Engineer: This site on the RiboL-PSP-HEPN domain-containing protein from Alphaproteobacteria is helical and largely polar, so a binder must replace the hydrogen bonds to water that it takes away.

The target is: MASSRFQDLQARVKELKRMLLPSKFDPTGSYKDPLRVTTRALSFRVLTHAEVETYLEDRVLEVATTALDAWEMNKFVSVVTFHLIGFGGRATDRPPDSLHATEPNKIKQWPSKTLIDDRFSKCVSEFNKRIRLENHGIKEKNIMEMFIPIGFDMGKCDAIFLQAMSNFGEARGAVAHTSGKGHVQKAVDPKDEYTTLQKLIASLEVIDGEFDRLLNASKAPQ

The starting nanobody, numbered sequentially like the target, is: QVQLQESGGGLVQPGGSLRLSCAASGFTFDIYYMGWVRQAPGEGREWVSAINDIGSYTYYADSVKGRFTIARDNVKNTLYLLMDSLKSDDTAVYYCARVATGSTLSNFQFIYWGQGTQVTVSS

This is the structural model for those sequences.
Amino acid sequence: MASSRFQDLQARVKELKRMLLPSKFDPTGSYKDPLRVTTRALSFRVLTHAEVETYLEDRVLEVATTALDAWEMNKFVSVVTFHLIGFGGRATDRPPDSLHATEPNKIKQWPSKTLIDDRFSKCVSEFNKRIRLENHGIKEKNIMEMFIPIGFDMGKCDAIFLQAMSNFGEARGAVAHTSGKGHVQKAVDPKDEYTTLQKLIASLEVIDGEFDRLLNASKAPQ
Amino acid sequence: QVQLQESGGGLVQPGGSLRLSCAASGFTFDIYYMGWVRQAPGEGREWVSAINDIGSYTYYADSVKGRFTIARDNVKNTLYLLMDSLKSDDTAVYYCARVATGSTLSNFQFIYWGQGTQVTVSS
Repeated sequence: MASSRFQDLQARVKELKRMLLPSKFDPTGSYKDPLRVTTRALSFRVLTHAEVETYLEDRVLEVATTALDAWEMNKFVSVVTFHLIGFGGRATDRPPDSLHATEPNKIKQWPSKTLIDDRFSKCVSEFNKRIRLENHGIKEKNIMEMFIPIGFDMGKCDAIFLQAMSNFGEARGAVAHTSGKGHVQKAVDPKDEYTTLQKLIASLEVIDGEFDRLLNASKAPQ
Repeated sequence: QVQLQESGGGLVQPGGSLRLSCAASGFTFDIYYMGWVRQAPGEGREWVSAINDIGSYTYYADSVKGRFTIARDNVKNTLYLLMDSLKSDDTAVYYCARVATGSTLSNFQFIYWGQGTQVTVSS
């Protein structure tokens, strides 16, 4: 059963198709006002790329936040917890020489470095910032940065999936870097855009299932 | 301990404006969706608006869409609700709330609530 976020992604893609792509696809790829049709198809590519990227970010961060919630509410530790701390971990700092520091603030510094509550919440906050603000795209590199720290089973990301995601990211990048003047002519068939995206969405169903598995593993038992 | 403190409510005439603020502490504010919920006298709680963790997506109940604006400041750990074109139907206690992780975008569920701030729209 697909997650609510995956269903929302599918619904948004369907709405973007209705708004931007022709209601009937021409088998020859020939349309009235071909510049308008091409512009809308490129807009569809850019906007659906944003929807896929947001979907992945939302699912990844939902898993991370759920693991933190389970710790804060129930002191429950999951494999997701171990992956997040392990990915952000450092060599163990040495404890201070004394709990009764001669300077007022030394104890405050040391407890924050050893308290798992502070350490784990900071790991999740920094991961959230990296995903939302620094990780731009859905290519293989971006997938690795999003999925590995939460313990995603990378065996679910076969070569076909990773190639499709990288191809989509490159195709979107070609549009985003084009200046308005001097645009090189490209053949953009709106049927091909939609078909390629539908295949990519279908391949995300396995990915969505692995997010559900991690999410369930990150929740405290009932 | 999660603490949410609303302010900025008051009495205003129809068509007027108010800005609500919510100071958040005791949790990592910048990773959670936040929202506003209201409760009119004699009624159940009704969600009003929600905002994602970084403020890039905002959501509104149909009854307030186009009139209310939600915003957040993750440096100050503060949530805002700008309410314009207020109507008598907007009279309620407004609560700042944290969205429960795993809520759907069509059915936000809220946990941890402030004490609320009264908004009264009256001639």

Analyst: Every structure and binding outcome here is predicted by a model, not measured.

Engineer: In the binder, CDR1's Ile31 rests against target Val124, Ser125 and Asn128, and CDR3's Leu105 grazes target Arg5 and Asp8. Any binding penalty from I31T/L105G?

Analyst: None predicted, and no bonus either, so the start remains the running best. Thr31 keeps those contacts, probably because it branches like isoleucine. Gly105 makes no lasting contact, but leucine had little to lose.

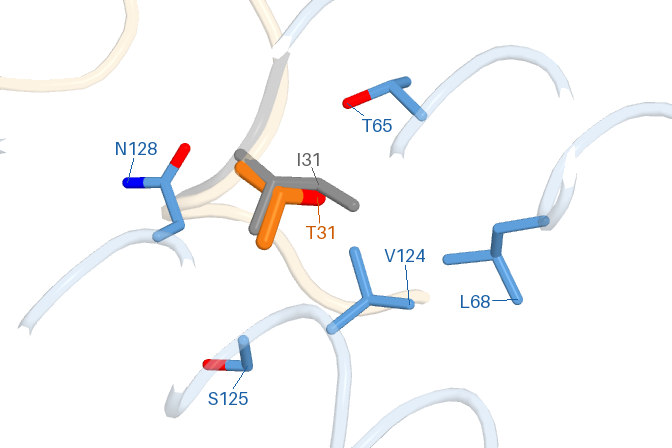
I31T near target Val124, Ser125 and Asn128, with the old side chain gray, the new orange and target residues blue. Dashes in these pictures mark polar contacts in a single prediction; some don't hold up in repeat predictions, and the text doesn't count them.

Engineer: Also in CDR3, Ala100 has no steady partner. Is A100K/L105I harmful or helpful?

Analyst: Helpful, by prediction, and it becomes the running best. Lys100 finds no partner either, Ile105 brushes target Asp8, and binder Thr101 now meets target Glu62. These contacts don't clearly explain the gain.

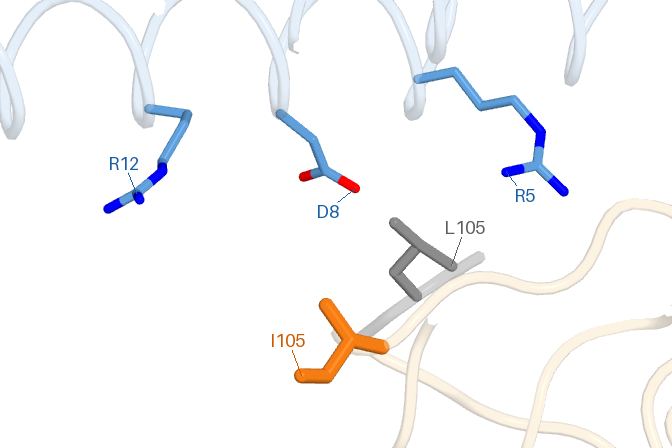
L105I beside target Arg5, Asp8 and Arg12.

Engineer: Binder Asp30 hydrogen-bonds to target Ser125, while CDR2's Asp53 bonds to target Asn128 and salt-bridges Arg132. If I order D30E/D53S, should I expect better or worse binding?

Analyst: Far worse; predicted binding drops sharply. Glu30 and Ser53 keep the hydrogen bonds, but the salt bridge disappears. Losing the charge beside target Arg132 is the likeliest cause, though neither mutation is isolated.

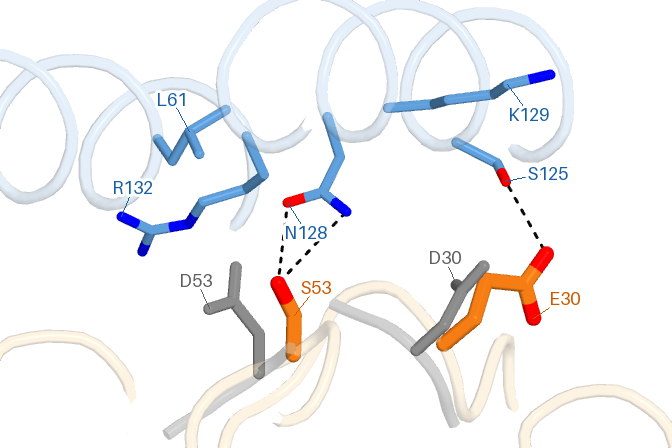
D30E/D53S with target Ser125, Asn128 and Arg132.

Engineer: CDR3's Thr101 lies against target Glu62 and Thr65 and hydrogen-bonds to Asp69. Should T101S be considered a downgrade?

Analyst: No, a predicted upgrade, and it is carried forward. Ser101 hydrogen-bonds to target Thr65, contacts Thr66, and holds Asp69 through both side chain and backbone. Shedding a methyl group may let the loop settle into better bonding geometry.

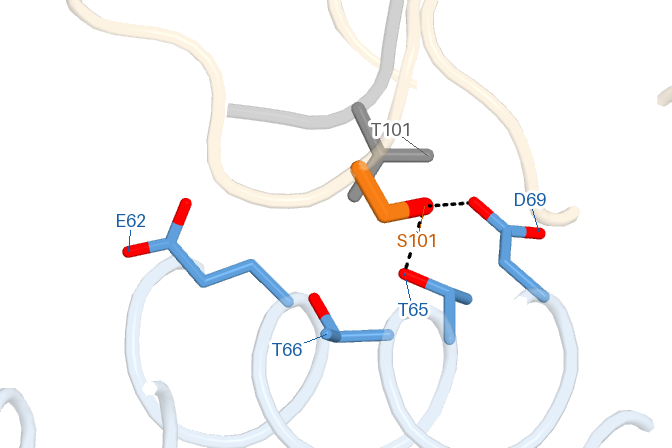
T101S among target Glu62, Thr65, Thr66 and Asp69.

Engineer: CDR2's Tyr57 contacts target Arg12, Thr54 and Asp58 and hydrogen-bonds to Glu51, while CDR3's Thr104 skims target Ser4. Any penalty from Y57T/T104S?

Analyst: None; it's a modelled bonus, and both join the running best. Thr57 gives up the tyrosine's contacts, Ser104 hydrogen-bonds to target Ser4, and binder Asp53 no longer sits near target Asp58. The new bond or reduced repulsion could be responsible, so neither mutation gets sole credit.

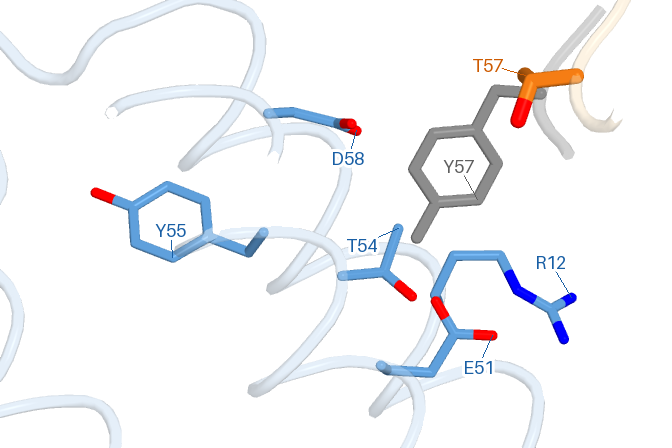
Y57T with target Arg12, Glu51, Thr54 and Asp58.

Engineer: Binder Ile31 now touches target Thr65 as well as Val124, Ser125 and Asn128. Does I31H help or harm?

Analyst: It harms predicted binding severely. His31 hydrogen-bonds to target Ser125 but loses Thr65 and Asn128. A flat, polar ring seems to fit between these helices less well than a compact, branched side chain.

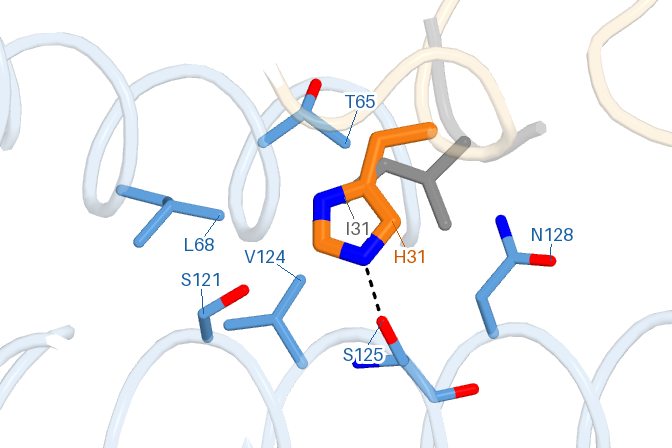
I31H among target Thr65, Val124, Ser125 and Asn128.

Engineer: CDR3's Asn107 makes no regular contact with the target. Does N107D bind better or worse than the running best?

Analyst: Neither; it's computed to be about the same and isn't kept. Asp107 also lacks a partner, so its charge probably matters little.

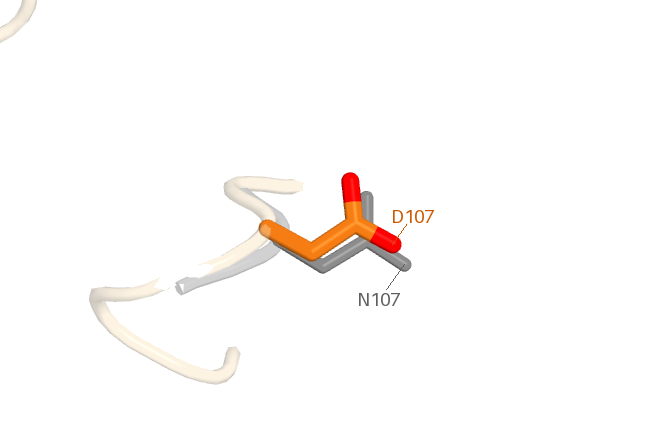
N107D, with no target residue close enough to draw.

Engineer: CDR3's Gly102 lightly touches target Glu62, Thr66 and Leu215, and binder Ile31 still nestles by target Val124. Is I31Y/G102L a downgrade?

Analyst: Yes, a large predicted one. The model can't place this variant reliably, so its contacts are unknown. Both mutations add bulk, making crowding a plausible guess.

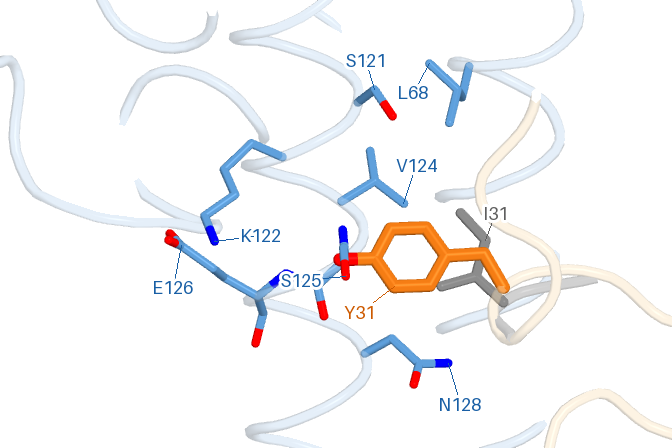
I31Y, laid onto the earlier design's pose, near target Val124, Ser125 and Asn128.

Engineer: Next to that glycine, binder Ser103 just reaches target Glu62. Any binding cost from G102T/S103D?

Analyst: Yes, a predicted penalty. Thr102 only skims target Glu62 and Thr66. Asp103 gains a backbone hydrogen bond with target Ser4, while binder Ile105 loses its hold there. The loop may need glycine's flexibility, or dislike another acid near target Glu62.

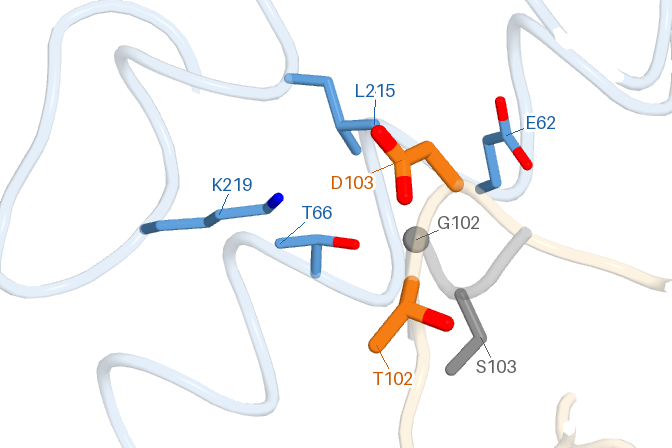
G102T/S103D with target Glu62, Thr66, Leu215 and Lys219.

Engineer: CDR1's Tyr32 leans on target Thr65 and hydrogen-bonds to Asp69. Binder Ile105 by now lies along target Ser4, Arg5 and Asp8, with a backbone bond to Ser4. Is Y32A/I105P harmful or helpful?

Analyst: Very harmful, the model suggests. Ala32 loses steady contact, and Pro105 merely grazes target Asp8. Alanine is probably too short, and proline constrains the backbone and lacks an amide hydrogen, so either could contribute.

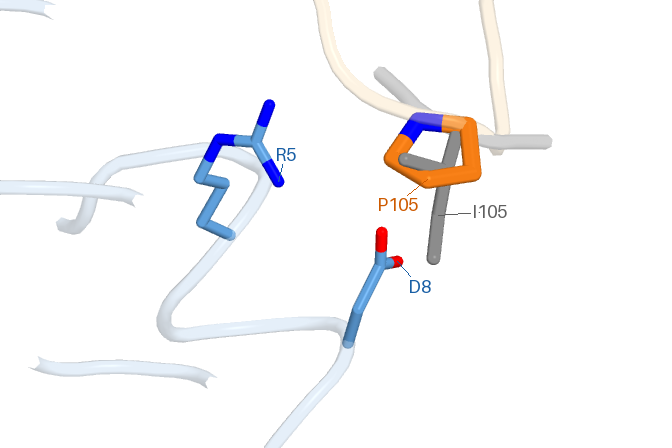
I105P near target Arg5 and Asp8, with the old binder laid onto the new pose.

Engineer: Suppose I order Y32L alone, replacing that same tyrosine. Better or worse?

Analyst: Neither; expected binding is about level, and tyrosine stays. Leu32 still presses on target Thr65 without bonding to Asp69, which suggests that the tyrosine's hydrogen bond is dispensable.

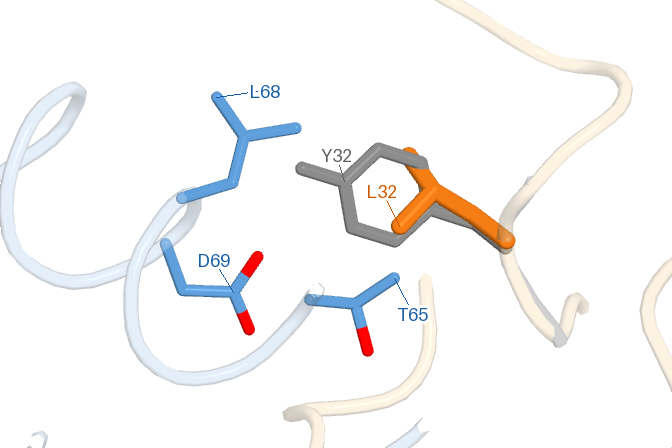
Y32L beside target Thr65, Leu68 and Asp69.

Engineer: Binder Asp30 now only brushes target Ser125 and Asn128. Would D30Q count as a downgrade?

Analyst: No, essentially a lateral move in the prediction, and it isn't adopted. Gln30 touches the same pair just as lightly, so the charge here seems unimportant.

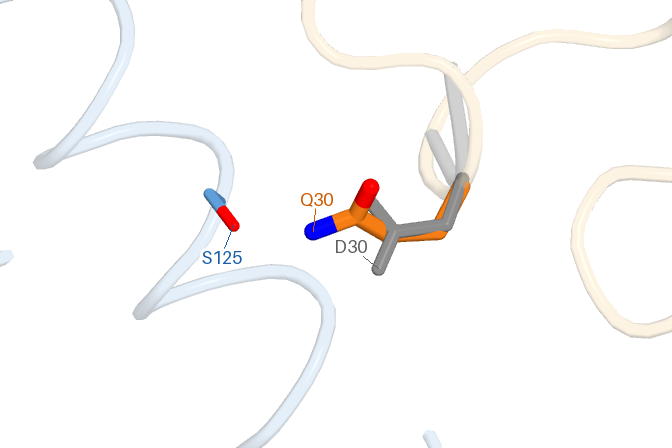
D30Q beside target Ser125.

Engineer: G102N/I105R replaces the binder's glycine near target Thr66 and its isoleucine along target Ser4, Arg5 and Asp8. Any penalty?

Analyst: Yes, modelled binding weakens. Asn102 reaches target Lys219. Arg105 salt-bridges target Asp8, but loses Ser4 and sits close to the positive Arg5. Repulsion may offset the bridge, or replacing glycine may distort the loop.

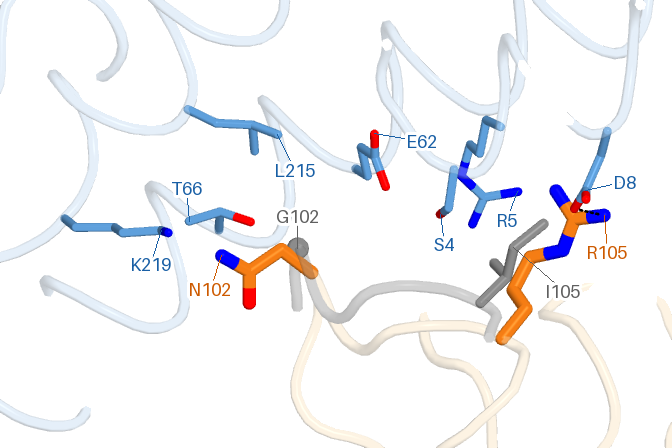
G102N/I105R with target Ser4, Arg5, Asp8 and Lys219.

Engineer: Binder Ser104 and Ile105 both hydrogen-bond with target Ser4. Is S104N/I105Q helpful or harmful?

Analyst: Harmful, according to the prediction. Asn104 keeps its bond, while Gln105 trades isoleucine's packing and backbone bond for a hydrogen bond to target Asp8. That looks like a poor exchange, though Asn104 may share the blame.

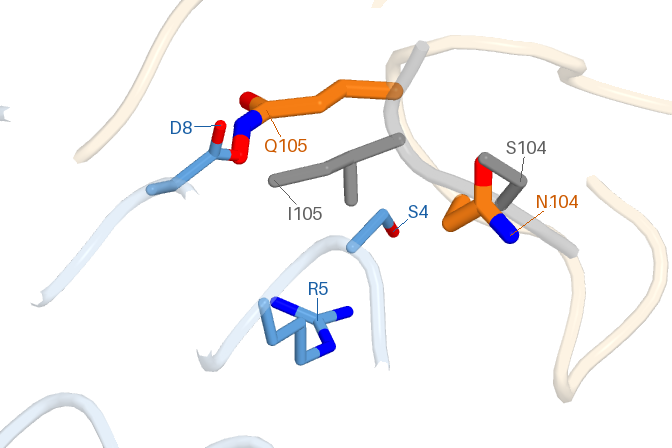
S104N/I105Q beside target Ser4, Arg5 and Asp8.

Engineer: CDR1's Tyr33 lies against target Arg5 and hydrogen-bonds to it, while binder Ile31 spans target Thr65 and Val124. Should I expect I31H/Y33D to bind better or worse?

Analyst: Far worse, by prediction, with no trustworthy arrangement to inspect. I31H is already damaging alone, so this says little about Asp33.

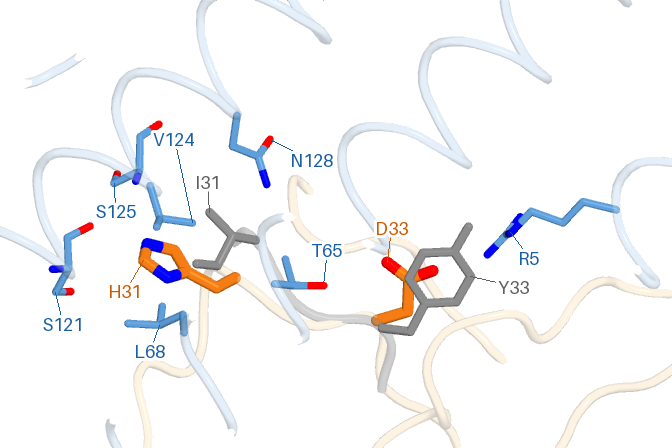
I31H/Y33D with target Arg5, Thr65, Val124 and Ser125.

Engineer: I31Q/Y33K replaces the same residues, with those same partners. Is it a downgrade from the running best?

Analyst: Yes, a steep computed downgrade, and the placement is again uncertain. Glutamine may fit isoleucine's niche poorly, and lysine may repel target Arg5, but no contacts confirm either idea.

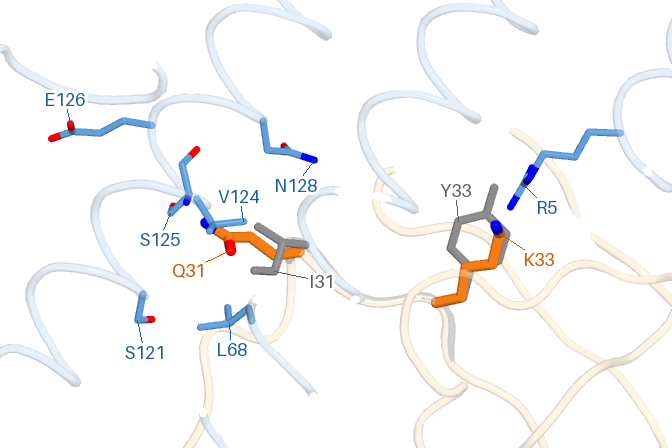
I31Q/Y33K, laid onto the earlier design's pose, near target Arg5, Val124, Ser125 and Asn128.

Engineer: Which design is best overall?

Analyst: The one carrying Y57T/A100K/T101S/T104S/L105I, predicted to bind far better than the start, with a confidently modelled interface.

Its sequence is: QVQLQESGGGLVQPGGSLRLSCAASGFTFDIYYMGWVRQAPGEGREWVSAINDIGSTTYYADSVKGRFTIARDNVKNTLYLLMDSLKSDDTAVYYCARVKSGSSISNFQFIYWGQGTQVTVSS

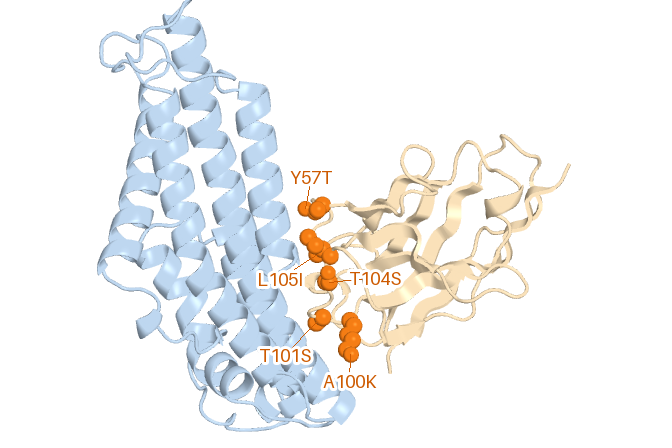
The final complex, target pale blue and binder pale orange, with side chains that differ from the start as orange spheres.

Engineer: What does this target want from a binder?

Analyst: In CDR1, the predictions favor a compact, branched residue at 31, isoleucine or apparently threonine, against target Val124, Ser125 and Asn128. Position 32 takes tyrosine or leucine to reach target Thr65, and binder Tyr33 lies against target Arg5. Opposite charges pair up, binder Asp53 with target Arg132, and binder Arg98 with target Asp69 and Glu72, although no variant tests Arg98.

In CDR3, serine at 101, bonding to target Thr65 and Asp69, is the only gain traced to a single mutation. Binder Ser104 and Ile105 suit the patch around target Ser4, and Gly102 seems worth keeping, though that evidence comes from paired mutations. Binder positions 30 and 107 look tolerant, and Tyr57 is expendable.

The predictions argue against rings or long polar side chains at 31, and against variants that remove the acid at 53, cut 32 down to alanine, charge 33, enlarge 102, or put proline, arginine or glutamine at 105. An added polar contact is no guarantee of better predicted binding when it costs an existing fit.